Side-chain substitutions in a minibinder against an Orf172 domain protein

A helical phenylalanine, flanked by leucines and isoleucines, marked the binding site on the target, a bacteriophage T5 Orf172 DNA-binding domain-containing protein from Favolaschia claudopus. All structures and binding outcomes described here came from computer prediction, and none was measured.

Target sequence: MSTSNPQLAAGEYLELCASRDLTSSALSGIGYTLPAESTKYQHTHTITELDAALARPPSDADGPGHVYLMRTKDLDGGIESKVGFSNDPDRRLGEWGRQCYLSGFELVATVPTLHARKLERVVHKFFKIADLWIEPYCCESCFVHHREKFEVDEIGGIPAAESITRILRDLVDS

Starting binder, 80 residues: MKKKSSISIKYLTFALIEIFSKFSKRLSDEEAEQLAELLVRLFAIKGKRYLSRNGGSKKDEEEHKSQVIFLRSILKKLLK

Computed backbone of the complex, before any changes:
């Protein structure tokens, strides 16, 4: 019995559903083999990296603050979201608005946390694993290669992104 | 702006299942249920957009729908 994509035979579905510790090895054990293209995905966005980011203690520089989501427009009119951290998201919004005037930054969500740097890193890795990361390009407004932009419409927009961030905050601050 | 790799979307299911299996037991029942719904929605939207951008066939659309149902059923079982 062999499958070449994620669709599995019915009996194998039931066996997989009974397990609470699914891993790449468990899926391989039912005959699923990842193609060569998936190696690139595994290298860049592994669950192990997210788990390590959650487990790593906050750095000495970390502390209370917020992870924020800011909506922005690229110059083609597309909508993107910037995910960052700040002790004062409204001040940070003003800074971005002055630095990157044409992008039309809007503060659309903030999530308070005991460890703002750690939560931001965890959220970034989660969104990268979910394949939401927008590869940096030179912003025509400020000439910065923004590295913290994500396509949140692919998960249902700002409310969904905020919900995920709050869930991850509860893991980080626990 | 760079488009996402179209081939990697077919293997996103495994990443989502693994994320959920690793973290659901550390969450409240409400948060775990919420996360499961968000992950299914994420996969459903990304697959639909992928097929739209790449001219997916009727067969490809049916396969994607089956994969969404599969993912939902797995996450539901992991919720208990």
């Amino acid at each position: 019995m062999s499958t070449s994509n994620p669709q599995l035979a019915a009996g194998e579905y039931l066996e997989l559903c009974a397990s609470r510790d699914l891993t790449s090895s468990a899926l391989s054990g039912i005959g699923y083999t990842l193609p060569a293209e998936s190696t690139k995905y595994q290298h860049t966005h592994t669950i192990t990296e997210l788990d390590a980011a959650l487990a790593r203690p906050p750095s000495d520089a970390d502390g209370p603050g917020h992870v924020y989501l800011m909506r922005t427009k690229d110059l083609d009119g597309g909508i993107e979201s910037k995910v960052g951290f700040s002790n004062d998201p409204d001040r940070r919004l003003g800074e971005w608005g002055r630095q990157c005037y044409l992008s039309g930054f809007e503060l659309v969500a903030t999530v308070p946390t005991l460890h703002a740097r750690k939560l931001e890193r965890v959220v970034h890795k989660f969104f990268k694993i979910a394949d939401l990361w927008i590869e940096p390009y030179c912003c025509e407004s400020c000439f910065v290669h923004h590295r913290e932009k994500f396509e949140v419409d692919e998960i249902g927009g700002i409310p969904a992104a905020e919900s995920i961030t709050r869930i991850l905050r509860d893991l980080v601050d626990s | 702006m760079k488009k996402k790799s179209s081939i990697s979307i077919k293997y996103l299911t495994f990443a989502l299942i693994e994320i959920f299996s690793k973290f659901s037991k550390r969450l409240s029942d409400e948060e775990a249920e919420q996360l499961a719904e968000l992950l299914v929605r994420l996969f459903a939207i990304k697959g639909k957009r992928y097929l739209s951008r790449n001219g997916g066939s009727k067969k490809d659309e049916e396969e994607h729908k089956s994969q969404v149902i599969f993912l939902r059923s797995i996450l539901k079982k992991l919720l208990k």

That phenylalanine, target F126, lay against I19 of the binder's first helix. The second helix ran past the target's I164 and I167 and presented K46 and R49 to an acidic patch made of D131, E151 and E154. The starting binder was the initial working design, and each new design was made from, and compared with, the working design of the moment.

The first design combined F14→P and S21→A, and was predicted to be damaging. Binder F14 had rested against target L27, Y32 and L34, whereas proline kept only the latter two, and the binder moved. Position 21 gave up a marginal contact with target R20. Proline lacks a backbone amide hydrogen and may have distorted the first helix, although the substitutions were not separated.

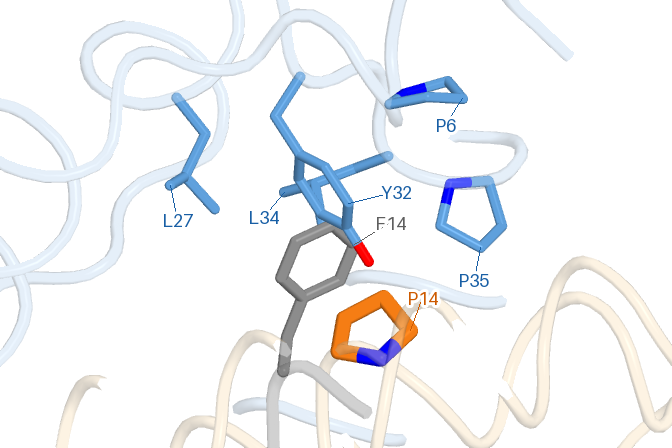
F14→P near target L27, Y32 and L34, with the old side chain in gray, the new one in orange and target residues in blue. Each close-up shows one of several predicted models, with close polar atoms joined by dashes; the description keeps to bonds found in a majority of the models.

L35→I, in the second helix, was also predicted to be damaging. Leucine had only grazed target F126 and I167, while isoleucine settled against I167, so lost contacts did not explain the result. Branching at the β-carbon may have suited the helix less well.

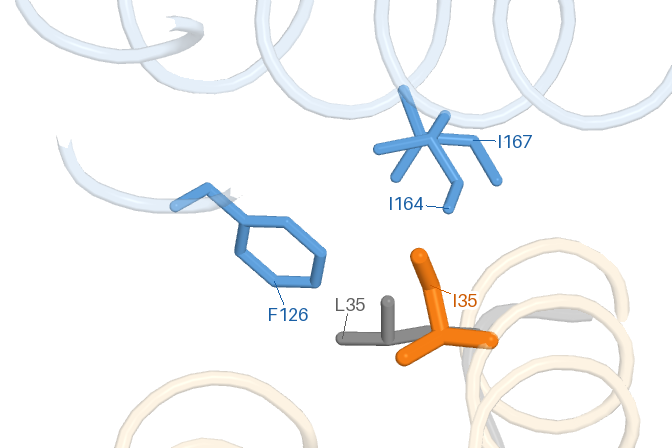
L35→I beside target F126, I164 and I167.

For K46→H the prediction was severe damage. The lysine had formed salt bridges with target D131 and E154 and a hydrogen bond to the D131 backbone. Histidine still touched D131 and bonded to the backbone of target A130, but both bridges vanished and the binder shifted. A shorter, mostly neutral side chain probably could not engage the two carboxylates.

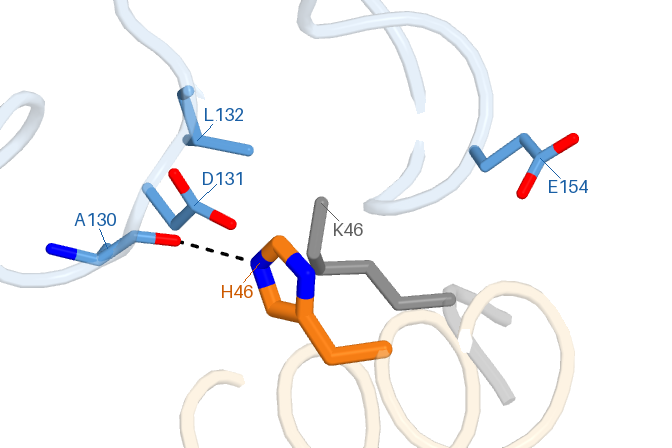
K46→H among target A130, D131 and E154.

A15→F together with I45→V was predicted to be damaging. The new ring in the first helix reached target H43 and I47, and valine retained the isoleucine's contact with target E154. However, the binder was displaced, and its I19 parted from target F126. The added bulk may have cost more in existing packing than it supplied, though the valine could have contributed.

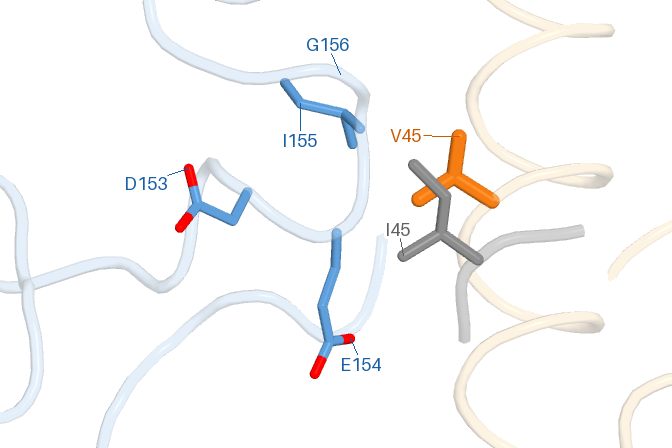
I45→V beside target D153, E154 and I155.

The next design carried R49→F, which was predicted to be strongly damaging. From the second helix, arginine had paired with target E151 and E154 and lain against D153. Phenylalanine merely touched E154, in an altered binding position. As at position 46, the acidic surface appeared to need a positive partner.

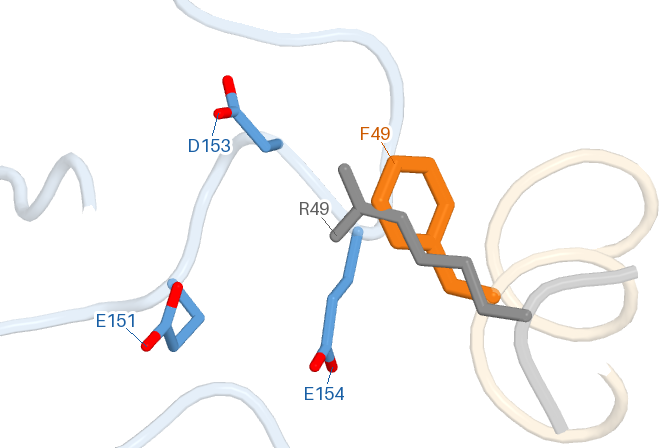
R49→F facing target E151, D153 and E154.

K4→L and E18→F were introduced together, with a damaging predicted effect. In the binder's N-terminal loop, leucine lost the hydrogen bond that K4 had made to the backbone of target D131. The ring at 18 kept the contact with target I47 and added R20, but the binder moved and its F14 left target L34. Either substitution could have been responsible.

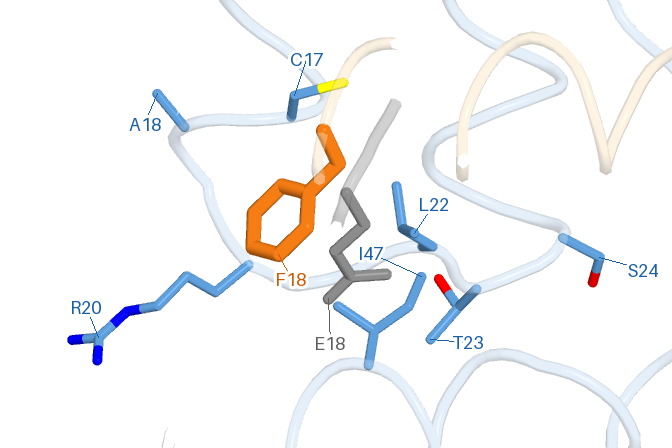
E18→F near target R20, S24 and I47.

K22→F was predicted to be advantageous. Lysine, in the first helix, had contacted only target I47, whereas phenylalanine lay across I47, L50, D51 and L54. Elsewhere, binder L16 gained contact with target A130 and binder L35 with target F126. A nonpolar side chain presumably covered this largely hydrophobic helix face better than a charged one. This became the working design.

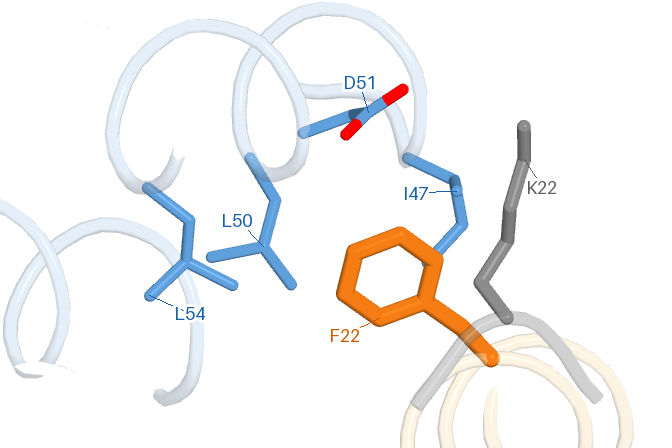
K22→F against target I47, L50, D51 and L54.

The pair I19→L and Q67→H was predicted to be advantageous as well. Leucine met the same target residues as isoleucine, I47, F126 and I129, and position 67 in the third helix had no persistent target contact before or after. Binder L42 newly reached target L132. Leucine's shape or greater helix propensity might have helped, but the contacts did not settle which substitution mattered. Both joined F22 in the working design.

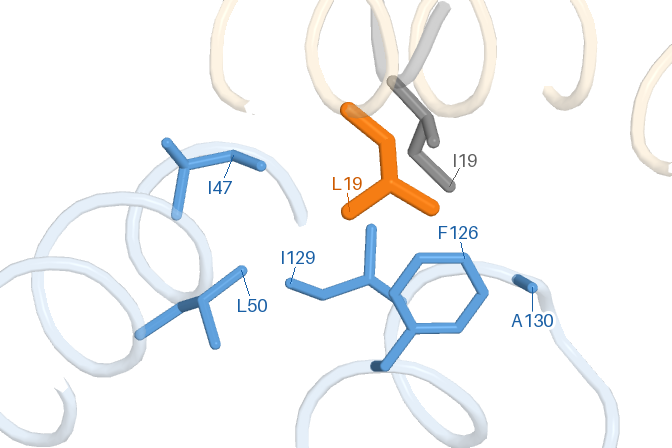
I19→L among target I47, F126 and I129.

F23→L was predicted to be tolerated, with no clear gain or loss. The first-helix ring had touched target L50, L54, F126, L168 and L171. Leucine kept only F126 and L168 as the binder shifted, suggesting that a smaller nonpolar group was sufficient in this pocket. The working design retained F23.

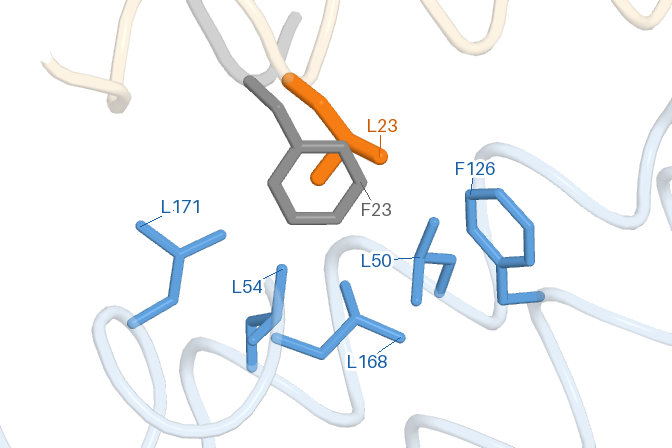
F23→L among target L50, L54, F126, L168 and L171.

Combining K4→E with L35→S was predicted to be highly damaging. In the working design, K4 formed a salt bridge with target E151 and L35 rested on target F126. Both interactions disappeared, and the binder moved. Reversing a charge beside an acidic patch and placing a small polar group beside an aromatic ring were each plausible causes.

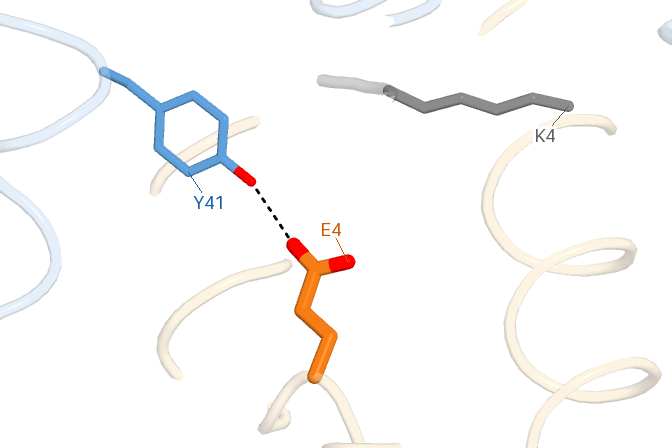
K4→E near target Y41, with the old binder superimposed on the new pose.

F23→Y added a single hydroxyl group, and the predicted effect was severely damaging. Tyrosine still met target L50, F126, L168 and L171, but lost L54 as the binder shifted. Since leucine had been tolerated despite losing more contacts, the likelier problem was the hydroxyl, which demanded extra room and a hydrogen-bond partner in nonpolar surroundings.

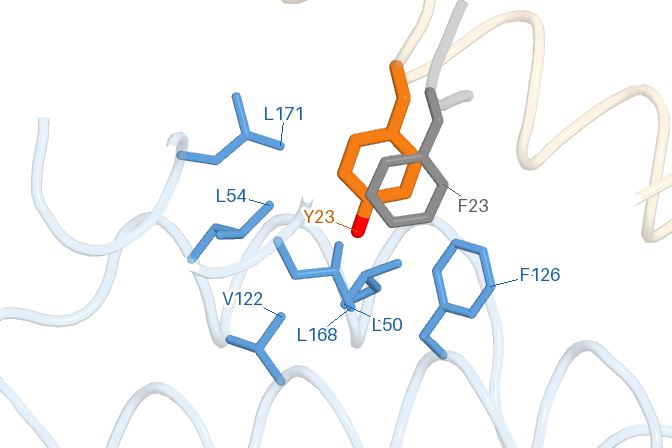
F23→Y among target L50, L54, F126, L168 and L171.

A design bearing I17→F and L38→R was predicted to suffer heavy damage. Position 17, previously without a lasting target contact, now touched target A9. Arginine in the second helix kept leucine's neighbors, target A160 and I164, but the binder was repositioned and its F23 left target L54. A charge against that nonpolar surface was a likely liability, though it was not tested alone.

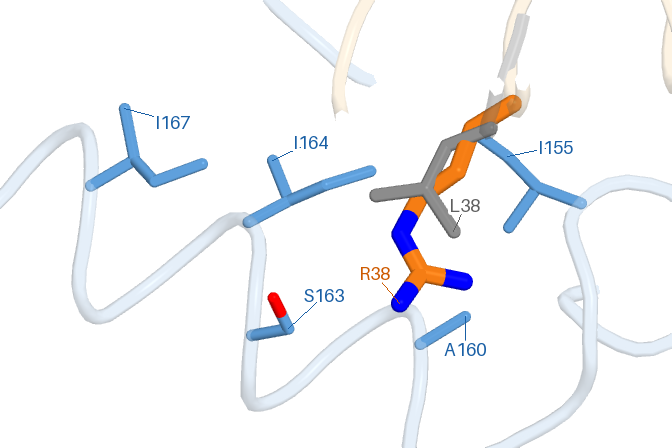
L38→R against target A160 and I164.

F22→L with I74→K was predicted to be tolerated, leaving binding about level. Leucine held target L50 and D51 but released I47 and L54. In the third helix, lysine exchanged isoleucine's packing on target C17 for hydrogen bonds to the backbone of target C17 and R20, and the binder shifted. Either leucine was adequate at 22 or the new bonds offset its smaller footprint. Neither substitution was carried forward.

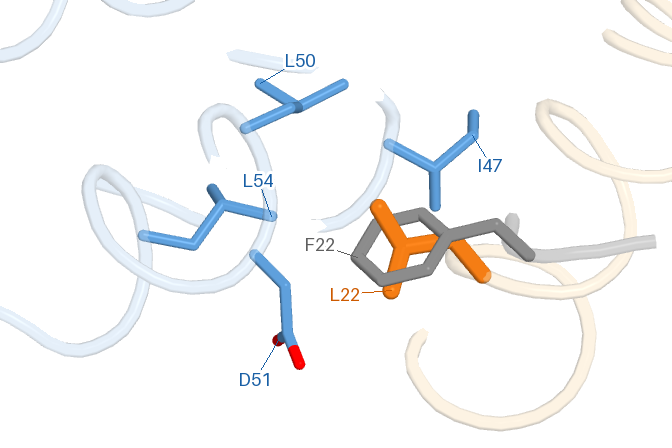
F22→L against target I47, L50, D51 and L54.

When Y11→F accompanied K46→Y, the combination was predicted to be very damaging. Position 11 in the first helix went from brushing target Y32 and T33 to resting on L34 and P35. Tyrosine at 46 hydrogen-bonded to target D131 but formed neither salt bridge, and the binder moved. The result echoed K46→H and suggested that a hydrogen bond could not replace the charge, although the partner substitution might have shared the cost.

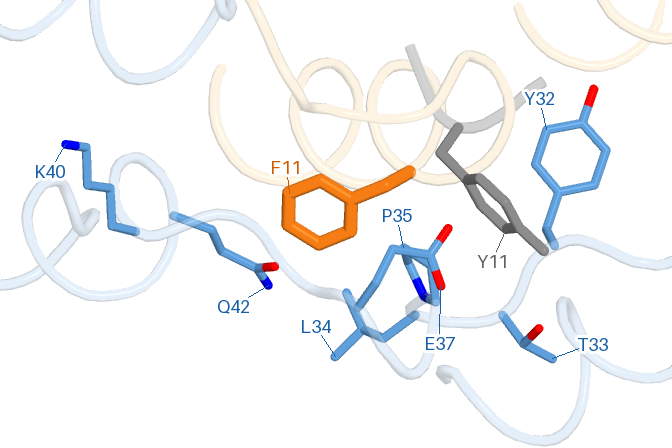
Y11→F near target Y32, T33, L34 and P35.

K3→M and L19→W were together predicted to be severely damaging. Methionine lost the faint contacts of K3 with target I134, E135 and Y137. Tryptophan kept target I47 but traded F126 and I129 for L50 and L168 as the binder shifted. The indole was probably too large for a place that had accommodated isoleucine and leucine, though its effect was not isolated.

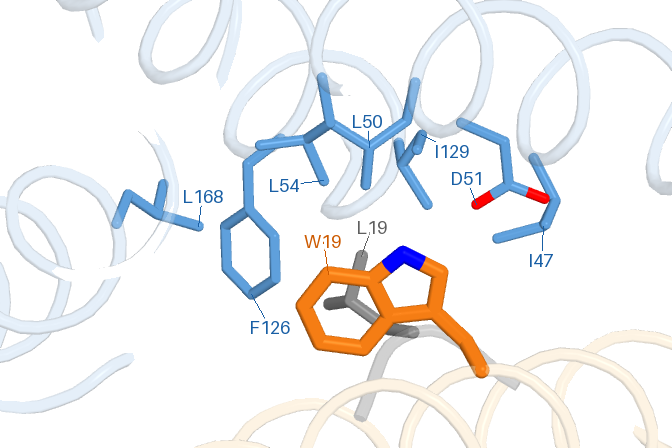
L19→W among target I47, L50, F126, I129 and L168.

K2→W paired with L27→R was predicted to be gravely damaging. Binder K2 had formed a salt bridge with target E80 and leaned on Y137, while binder L27, in the loop after the first helix, had covered target I167 and L171. The variant could not be placed reliably on the target, so its contacts were unknown. Removing the charge pair or charging the hydrophobic contact could each have contributed.

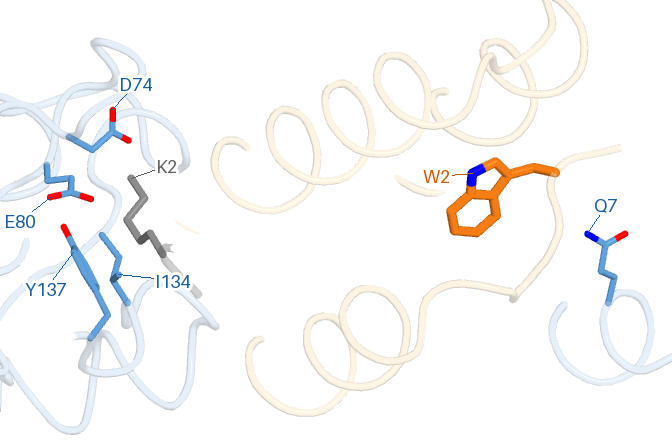
K2→W near target E80 and Y137, with the variant superimposed on the earlier design's pose.

The best design overall carried K22→F, I19→L and Q67→H. It was predicted to bind far better than the starting binder, and its interface was modelled with confidence.

Final binder: MKKKSSISIKYLTFALIELFSFFSKRLSDEEAEQLAELLVRLFAIKGKRYLSRNGGSKKDEEEHKSHVIFLRSILKKLLK

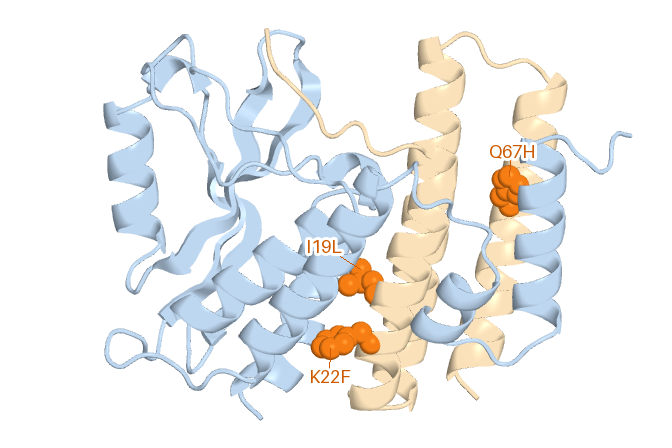
The final complex, with the target in pale blue, the binder in pale orange and the side chains that differ from the start as orange spheres.

The predictions favored a nonpolar core around target F126, I47, L50, L54 and L171, supplied by binder positions 19, 22 and 23. Position 19 suited a medium aliphatic residue, with leucine in the best design. Phenylalanine served at 22 and 23, and leucine was tolerated at 23 and, alongside I74→K, at 22. Binder L27, L35 and L38 extended this core across target F126, A160, I164 and I167, with leucine preferred to isoleucine at 35.

Beside the core, the predictions favored long, positively charged side chains, above all binder K46 against target D131 and E154 and binder R49 against target E151 and E154. Binder K2 and K4 added salt bridges to target E80 and E151, although their support came only from paired substitutions. The clearest things to avoid were loss of charge at 46 or 49 and tyrosine at 23. Paired substitutions also cautioned against proline at 14, bulky rings at 15 or 19, and polar or charged residues at 27, 35 and 38.